User: The target is a bacteriocin immunity protein from Bacillota: MEKDKEQLFYDALCEIADHVGDSLEKPISLSLLCLTHGISNDQKGKLFIGFNQVLNNNSYDDLVLEQFIEKAHKIAPQTTEFDKKVFVAFIKAFSINLIPELYPFSQTL

The starting nanobody, numbered sequentially rather than by an antibody scheme, is: QLQLVESGGGLVQAGGSMRLSCAASRNVYVDNVGWHRQAPGKQRELVAKIVRGFIFYADSVKGRFTISRDNTKNTVYLQMNSLKVEDTAVYYCAAYDFSEEQWYWGQGTQVTVSS

The predicted pose of the binder on its target:
Amino acid sequence: MEKDKEQLFYDALCEIADHVGDSLEKPISLSLLCLTHGISNDQKGKLFIGFNQVLNNNSYDDLVLEQFIEKAHKIAPQTTEFDKKVFVAFIKAFSINLIPELYPFSQTL
Amino acid sequence: QLQLVESGGGLVQAGGSMRLSCAASRNVYVDNVGWHRQAPGKQRELVAKIVRGFIFYADSVKGRFTISRDNTKNTVYLQMNSLKVEDTAVYYCAAYDFSEEQWYWGQGTQVTVSS
Repeated sequence: MEKDKEQLFYDALCEIADHVGDSLEKPISLSLLCLTHGISNDQKGKLFIGFNQVLNNNSYDDLVLEQFIEKAHKIAPQTTEFDKKVFVAFIKAFSINLIPELYPFSQTL
Repeated sequence: QLQLVESGGGLVQAGGSMRLSCAASRNVYVDNVGWHRQAPGKQRELVAKIVRGFIFYADSVKGRFTISRDNTKNTVYLQMNSLKVEDTAVYYCAAYDFSEEQWYWGQGTQVTVSS
């Protein structure tokens, strides 16, 4: 893809995201959040697997955010630089885009 | 309203293979679609799921089962190889529609693995 066209795609995505109110407080697009925070598509897929593992191996009442943080640090080391607000935004974005089972937990954060 | 219909279940000997099919009433590429199972006296458990090409398997089936999708037929498959007696269960197809925020379930198909 030409660099000029890539810039148009990025700008169009950001314009649409702003119009629909995408933010850290109300994350809507997981993929845009990945782009703006340096998470590759491969890492996004590995996070999908890792977060499902946490959900599948623990009862809901035992879930704590640290389980997901620890998983993310192993898969995508750049997440060690995320503050809690950014990481919570990722959890919420995953819950409404890829992992609906995560949604009840995301609402407690 | 999304409808899901499972087929392909039945009786199979341990070590054998079986393929389950889940026919959806519409394209389900963007939905979280998967297979769950419930053995007698046990809670329903996730087996495998697929959403937009991302795939997850439960540890108990990893390496033996394969989930796949044919979007031209609106069908999701579960290929089950190296079947064990403990795989005996009713298998359910389930899909989550993110826009409606709602789960849809099939009626289930029985898989029985004899020793």

All structures and binding effects here are computed predictions, not laboratory measurements. What does V51L do in the binder's CDR2?

Model: V51L ranks worse than the start. Binder Val51 rests against target Phe48 and Leu98, whereas the leucine variant has no reliable predicted placement. Leucine is longer and branches farther from the backbone, so its shape may fit poorly here. The start remains the working design.

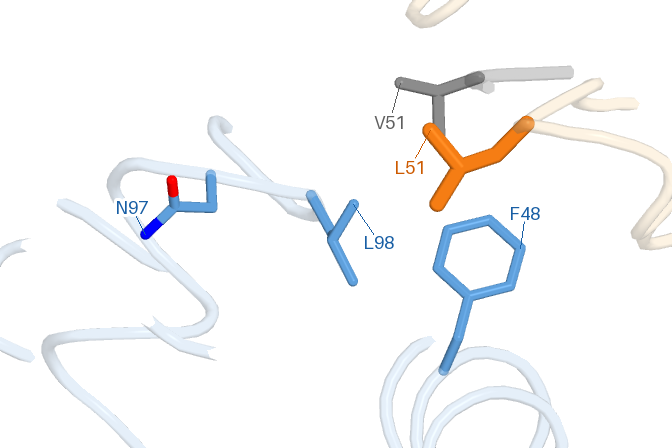
V51L beside target Phe48, Asn97 and Leu98, with the old side chain gray, the new one orange and target residues blue. These views use one predicted model apiece and draw its polar contacts as dashes; the description keeps to bonds found in a majority of the models.

User: What about R52D, next door in CDR2?

Model: R52D comes out ahead in the prediction and becomes the working design. Binder Arg52 only grazes target Asn97 and Leu98, while aspartate settles against Leu98. The shorter side chain or the reversed charge could be responsible, though no salt bridge appears.

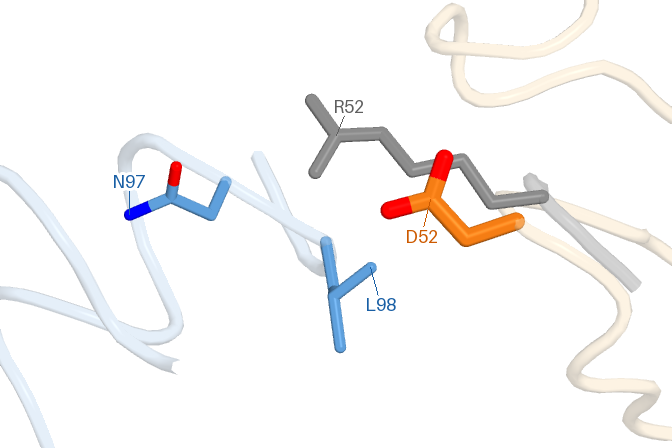
R52D with target Asn97 and Leu98.

User: How do V30D in CDR1 and V51I in CDR2 fare together?

Model: Predicted affinity is higher, and both are carried forward. Binder Val30 brushes target Asn97, and Asp30 has no consistent partner on the target. Binder Ile51 keeps valine's contacts with target Phe48 and Leu98. Isoleucine adds a carbon while preserving valine's branching near the backbone, which may explain why it fits where leucine seems not to. Neither substitution can be credited alone.

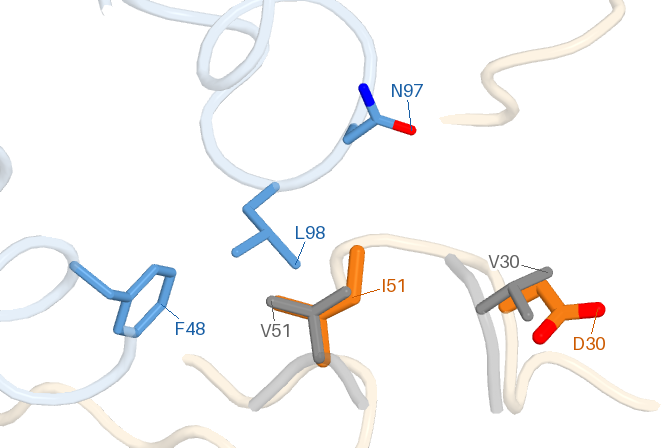
V51I and V30D with target Phe48, Asn97 and Leu98.

User: What happens with F54Y in CDR2?

Model: F54Y is predicted to be advantageous and joins the working design. Binder Phe54 lies against target Lys44, Gly45, Phe48 and Leu98. Tyrosine keeps the packing on Gly45, Phe48 and Leu98 and forms a hydrogen bond to Lys44. Elsewhere, binder Asn32 gains a hydrogen bond to target Glu101. The benefit plausibly comes from adding a polar group while retaining the ring.

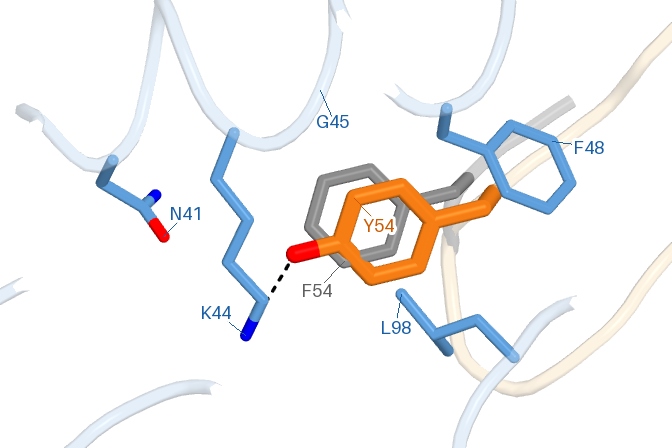
F54Y among target Asn41, Lys44, Gly45, Phe48 and Leu98.

User: And D52R, which returns arginine to that CDR2 position?

Model: D52R ranks far worse, so the binder keeps Asp52. In the working design, aspartate only skims target Leu98, yet with arginine the complex cannot be modelled confidently. So light a contact does not explain so large a drop, but the direction agrees with the earlier R52D comparison.

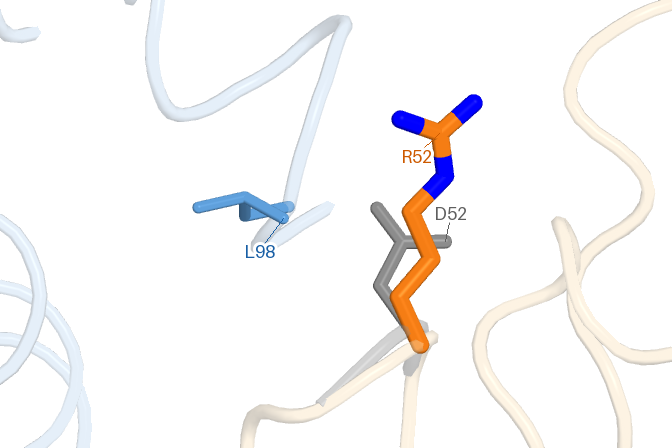
D52R near target Leu98, with the variant overlaid on the earlier design's pose.

User: What does N32F do in CDR1?

Model: N32F comes out behind in the prediction and is dropped. Binder Asn32 touches target Pro100 and hydrogen-bonds to Glu101. Phenylalanine contacts both, but its side chain cannot make that bond. A bulky nonpolar ring may be a poor neighbor for the charged glutamate at this spot.

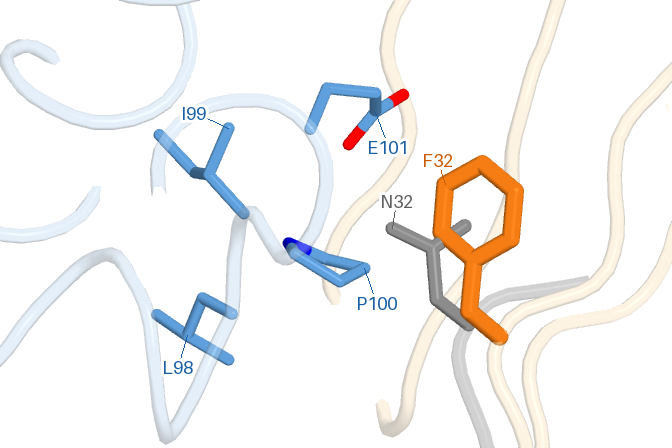
N32F with target Leu98, Ile99, Pro100 and Glu101.

User: How about W103R in CDR3?

Model: Predicted affinity is much lower with W103R, and the working design is unchanged. Binder Trp103 lies against target Pro100 and Glu101, while the arginine variant finds no dependable binding arrangement. Arginine could in principle pair with glutamate, but it probably cannot replace the broad ring face that tryptophan offers proline.

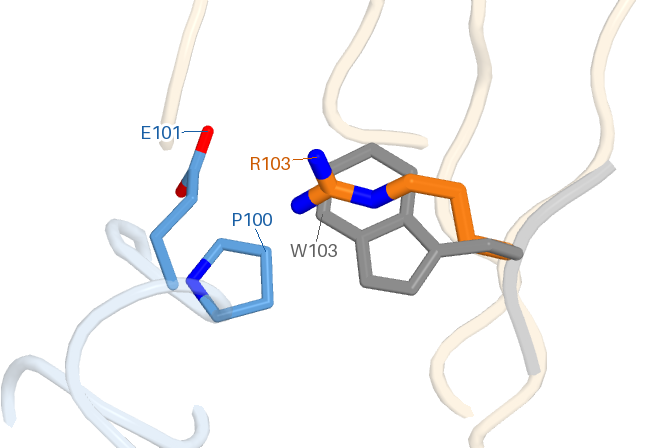
W103R beside target Pro100 and Glu101, with the variant placed on the earlier design's pose.

User: What if CDR2 takes both I51L and Y54L?

Model: The pair is predicted to be very damaging, and neither is kept. Binder Leu51 still reaches target Leu98 but loses Phe48. Binder Leu54 touches target Phe48 and Leu98, giving up tyrosine's contact with Gly45 and hydrogen bond to Lys44. Binder Phe56 also leaves target Phe48, and binder Asn32 loses its bond to target Glu101. Packing around Phe48 seems to loosen, though the blame cannot be divided between the substitutions.

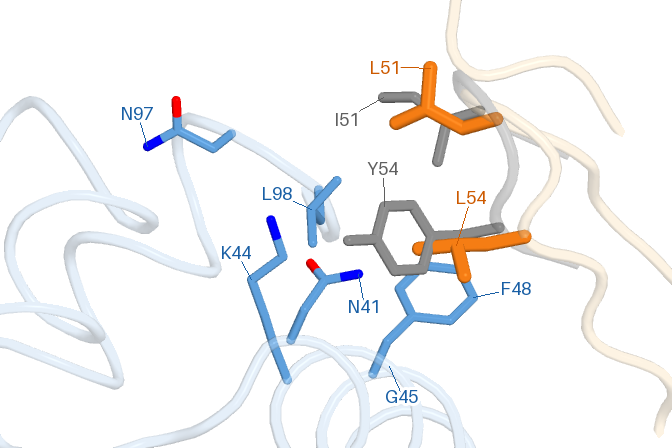
Y54L and I51L with target Asn41, Lys44, Gly45, Phe48, Asn97 and Leu98.

User: And Y96D with F98L, both in CDR3?

Model: This design ranks far worse and is set aside. Binder Tyr96 rests on target Pro100, and binder Phe98 spans target Ile96, Asn97, Leu98 and Pro100. The variant's placement is too uncertain to assign new contacts. Losing aromatic cover around the proline is a likely cause, but either substitution could dominate.

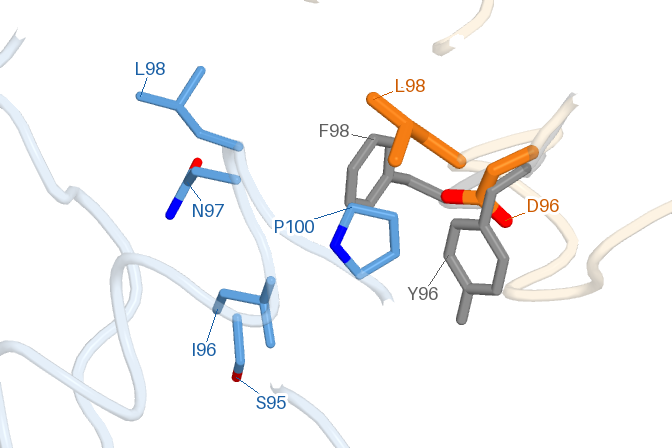
F98L and Y96D with target Ser95, Ile96, Asn97, Leu98 and Pro100.

User: What comes of combining F56M in CDR2 with W103Y in CDR3?

Model: The combination comes out far behind in the prediction, so the working design stands. Binder Phe56 covers target Phe48, Ile49, Asn52, Gln53 and Asn56, of which methionine retains only Phe48 and Asn52. Binder Tyr103 trades tryptophan's packing on target Pro100 and Glu101 for a hydrogen bond to Glu101, while binder Asn32 loses its own bond there. Binder Tyr54 gains a hydrogen bond to target Asn41 and packing against Lys44. These gains apparently fail to offset the lost contacts, although neither substitution is isolated.

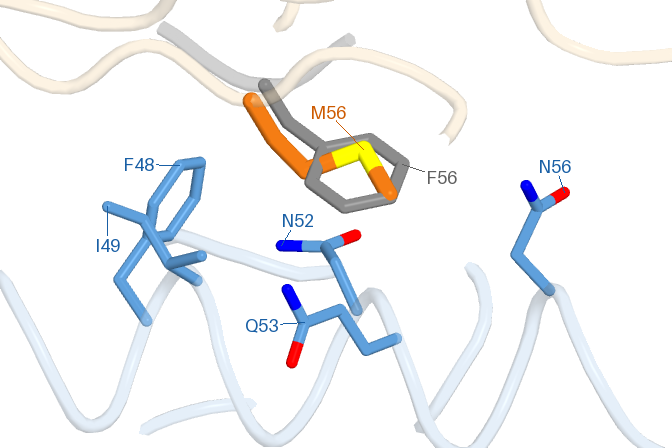
F56M with target Phe48, Ile49, Asn52, Gln53 and Asn56.

User: How does K49E in CDR2 compare?

Model: K49E has much lower predicted affinity and is not carried forward. Binder Lys49 leans on target Phe48, hydrogen-bonds to Asn52 and forms a salt bridge with Glu101. Glutamate keeps only the Phe48 contact, and the nanobody shifts. Binder His36 now hydrogen-bonds to target Glu101, and binder Gln43 reaches target Tyr60. Meanwhile, binder Asn32 loses target Pro100 and Glu101, and binder Tyr54 loses target Phe48. Repulsion between the new glutamate and target Glu101 is a reasonable explanation.

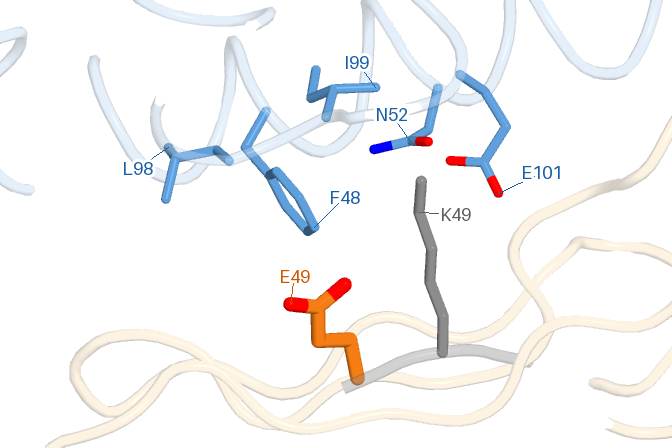
K49E with target Phe48, Asn52, Leu98, Ile99 and Glu101.

User: What does Y96T do by itself in CDR3?

Model: Y96T is predicted to be severely damaging, so tyrosine stays. Binder Tyr96 sits against target Pro100, and with threonine no trustworthy pose emerges. Aromatic rings often pack well on proline, and threonine may be too small to do that job.

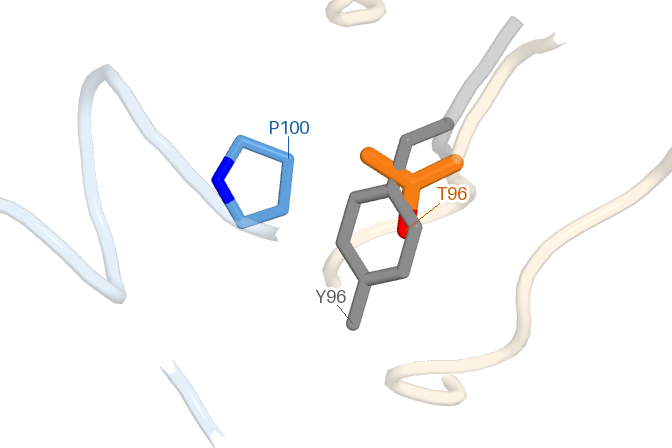
Y96T beside target Pro100.

User: And Y96L at the same position?

Model: Y96L also ranks far worse than the working design and is dropped. Binder Leu96 meets target Phe48 and Leu98 instead of Pro100. Together with the threonine result, this suggests that the position needs tyrosine's size or flat ring, and that hydrophobicity alone is insufficient.

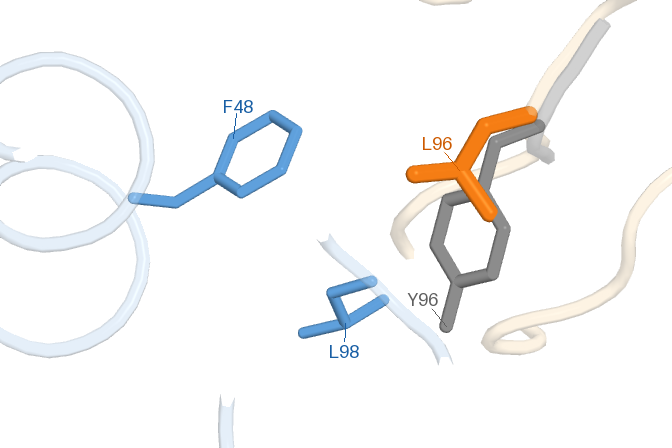
Y96L with target Phe48 and Leu98, with the old binder overlaid on the new pose.

User: What about Y54Q in CDR2?

Model: Y54Q falls far behind in the prediction, leaving the working design as it is. Binder Tyr54 hydrogen-bonds to target Lys44 and covers Gly45, Phe48 and Leu98, whereas the variant cannot be placed with confidence. Glutamine can also form hydrogen bonds, so the missing ring is the likelier problem.

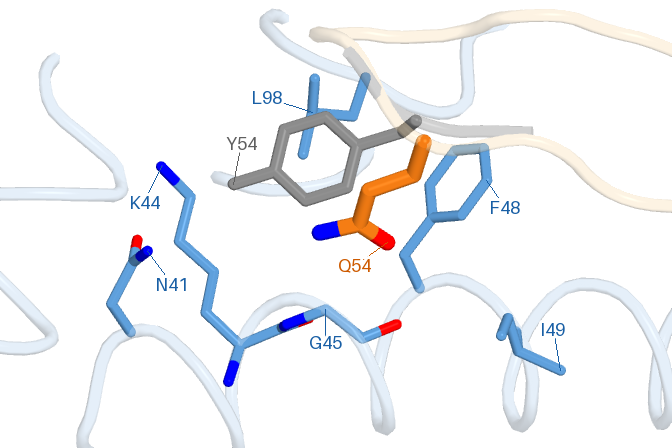
Y54Q near target Asn41, Lys44, Gly45, Phe48, Ile49 and Leu98, with the variant superimposed on the earlier design's pose.

User: How does F56Y fare in CDR2?

Model: F56Y is predicted to be tolerated, ranking about the same, and the working design keeps phenylalanine. Binder Tyr56 preserves the contacts with target Phe48, Ile49, Asn52, Gln53 and Asn56. It adds a hydrogen bond to target Asn56, as does the backbone of binder framework residue Leu46. The shared ring seems to matter more than the added bonds.

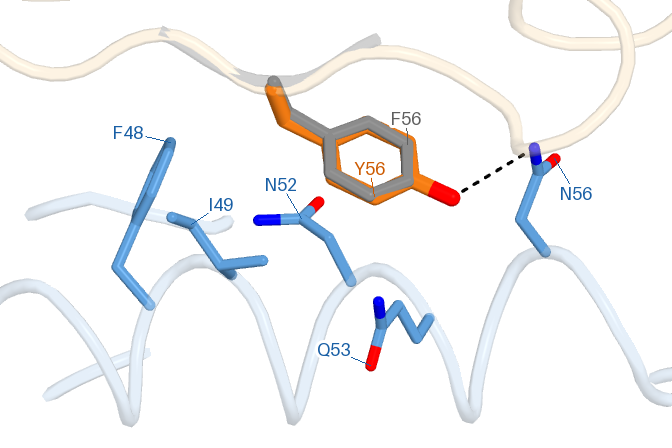
F56Y with target Phe48, Ile49, Asn52, Gln53 and Asn56.

User: What happens with N32S in CDR1?

Model: N32S ranks better and becomes the working design. Binder Ser32 stays against target Pro100 but lacks asparagine's hydrogen bond to Glu101, while the backbone of binder Leu46 gains one to target Asn56. That backbone bond also appears with F56Y without benefit, so the contacts do not fully explain the gain. Serine and phenylalanine both forfeit the Glu101 bond with opposite outcomes, which suggests that small size matters more here.

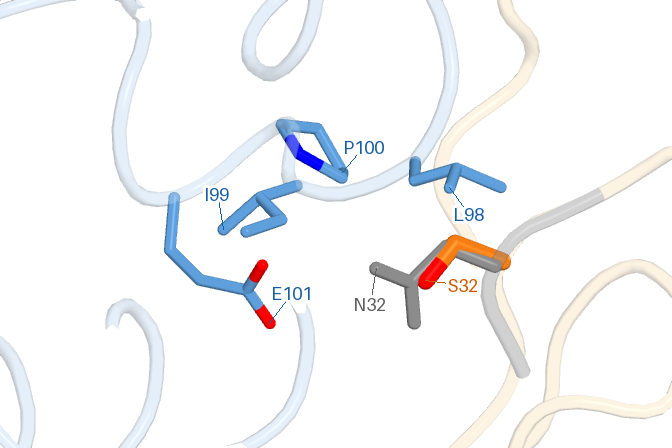
N32S with target Leu98, Ile99, Pro100 and Glu101.

User: Which design ranks best overall?

Model: The design carrying V30D, N32S, V51I, R52D and F54Y ranks far better than the start and has a confidently predicted interface. Its sequence is: QLQLVESGGGLVQAGGSMRLSCAASRNVYDDSVGWHRQAPGKQRELVAKIIDGYIFYADSVKGRFTISRDNTKNTVYLQMNSLKVEDTAVYYCAAYDFSEEQWYWGQGTQVTVSS

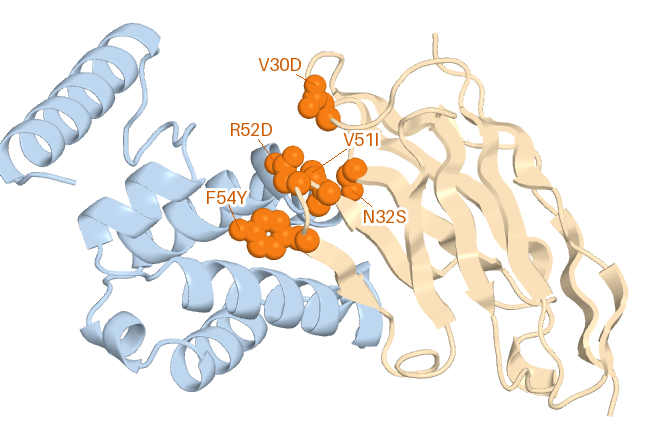
The whole final complex, with the target pale blue, the binder pale orange and side chains that differ from the start as orange spheres.

User: What does this target want from a binder?

Model: The predictions favor hydrophobic, largely aromatic cover over target Phe48, Leu98 and Pro100. In the binder's CDR2, that means a beta-branched residue such as isoleucine at 51, tyrosine at 54, and phenylalanine or tyrosine at 56. Tyr54's hydrogen bond to target Lys44 is absent from the final model, so its ring packing looks like the steadier feature. In CDR3, the predictions favor Tyr96, Phe98 and Trp103 around target Pro100, although Phe98 is never changed alone.

They also favor binder Lys49 opposite target Glu101, a small residue such as serine at binder position 32, and aspartate over arginine at 52. Binder Asp30 has no separately established role. They disfavor reversing the charge at 49, leucine at 51, a bulky ring at 32, and exchanging the interface's aromatic side chains for aliphatic, polar or charged ones.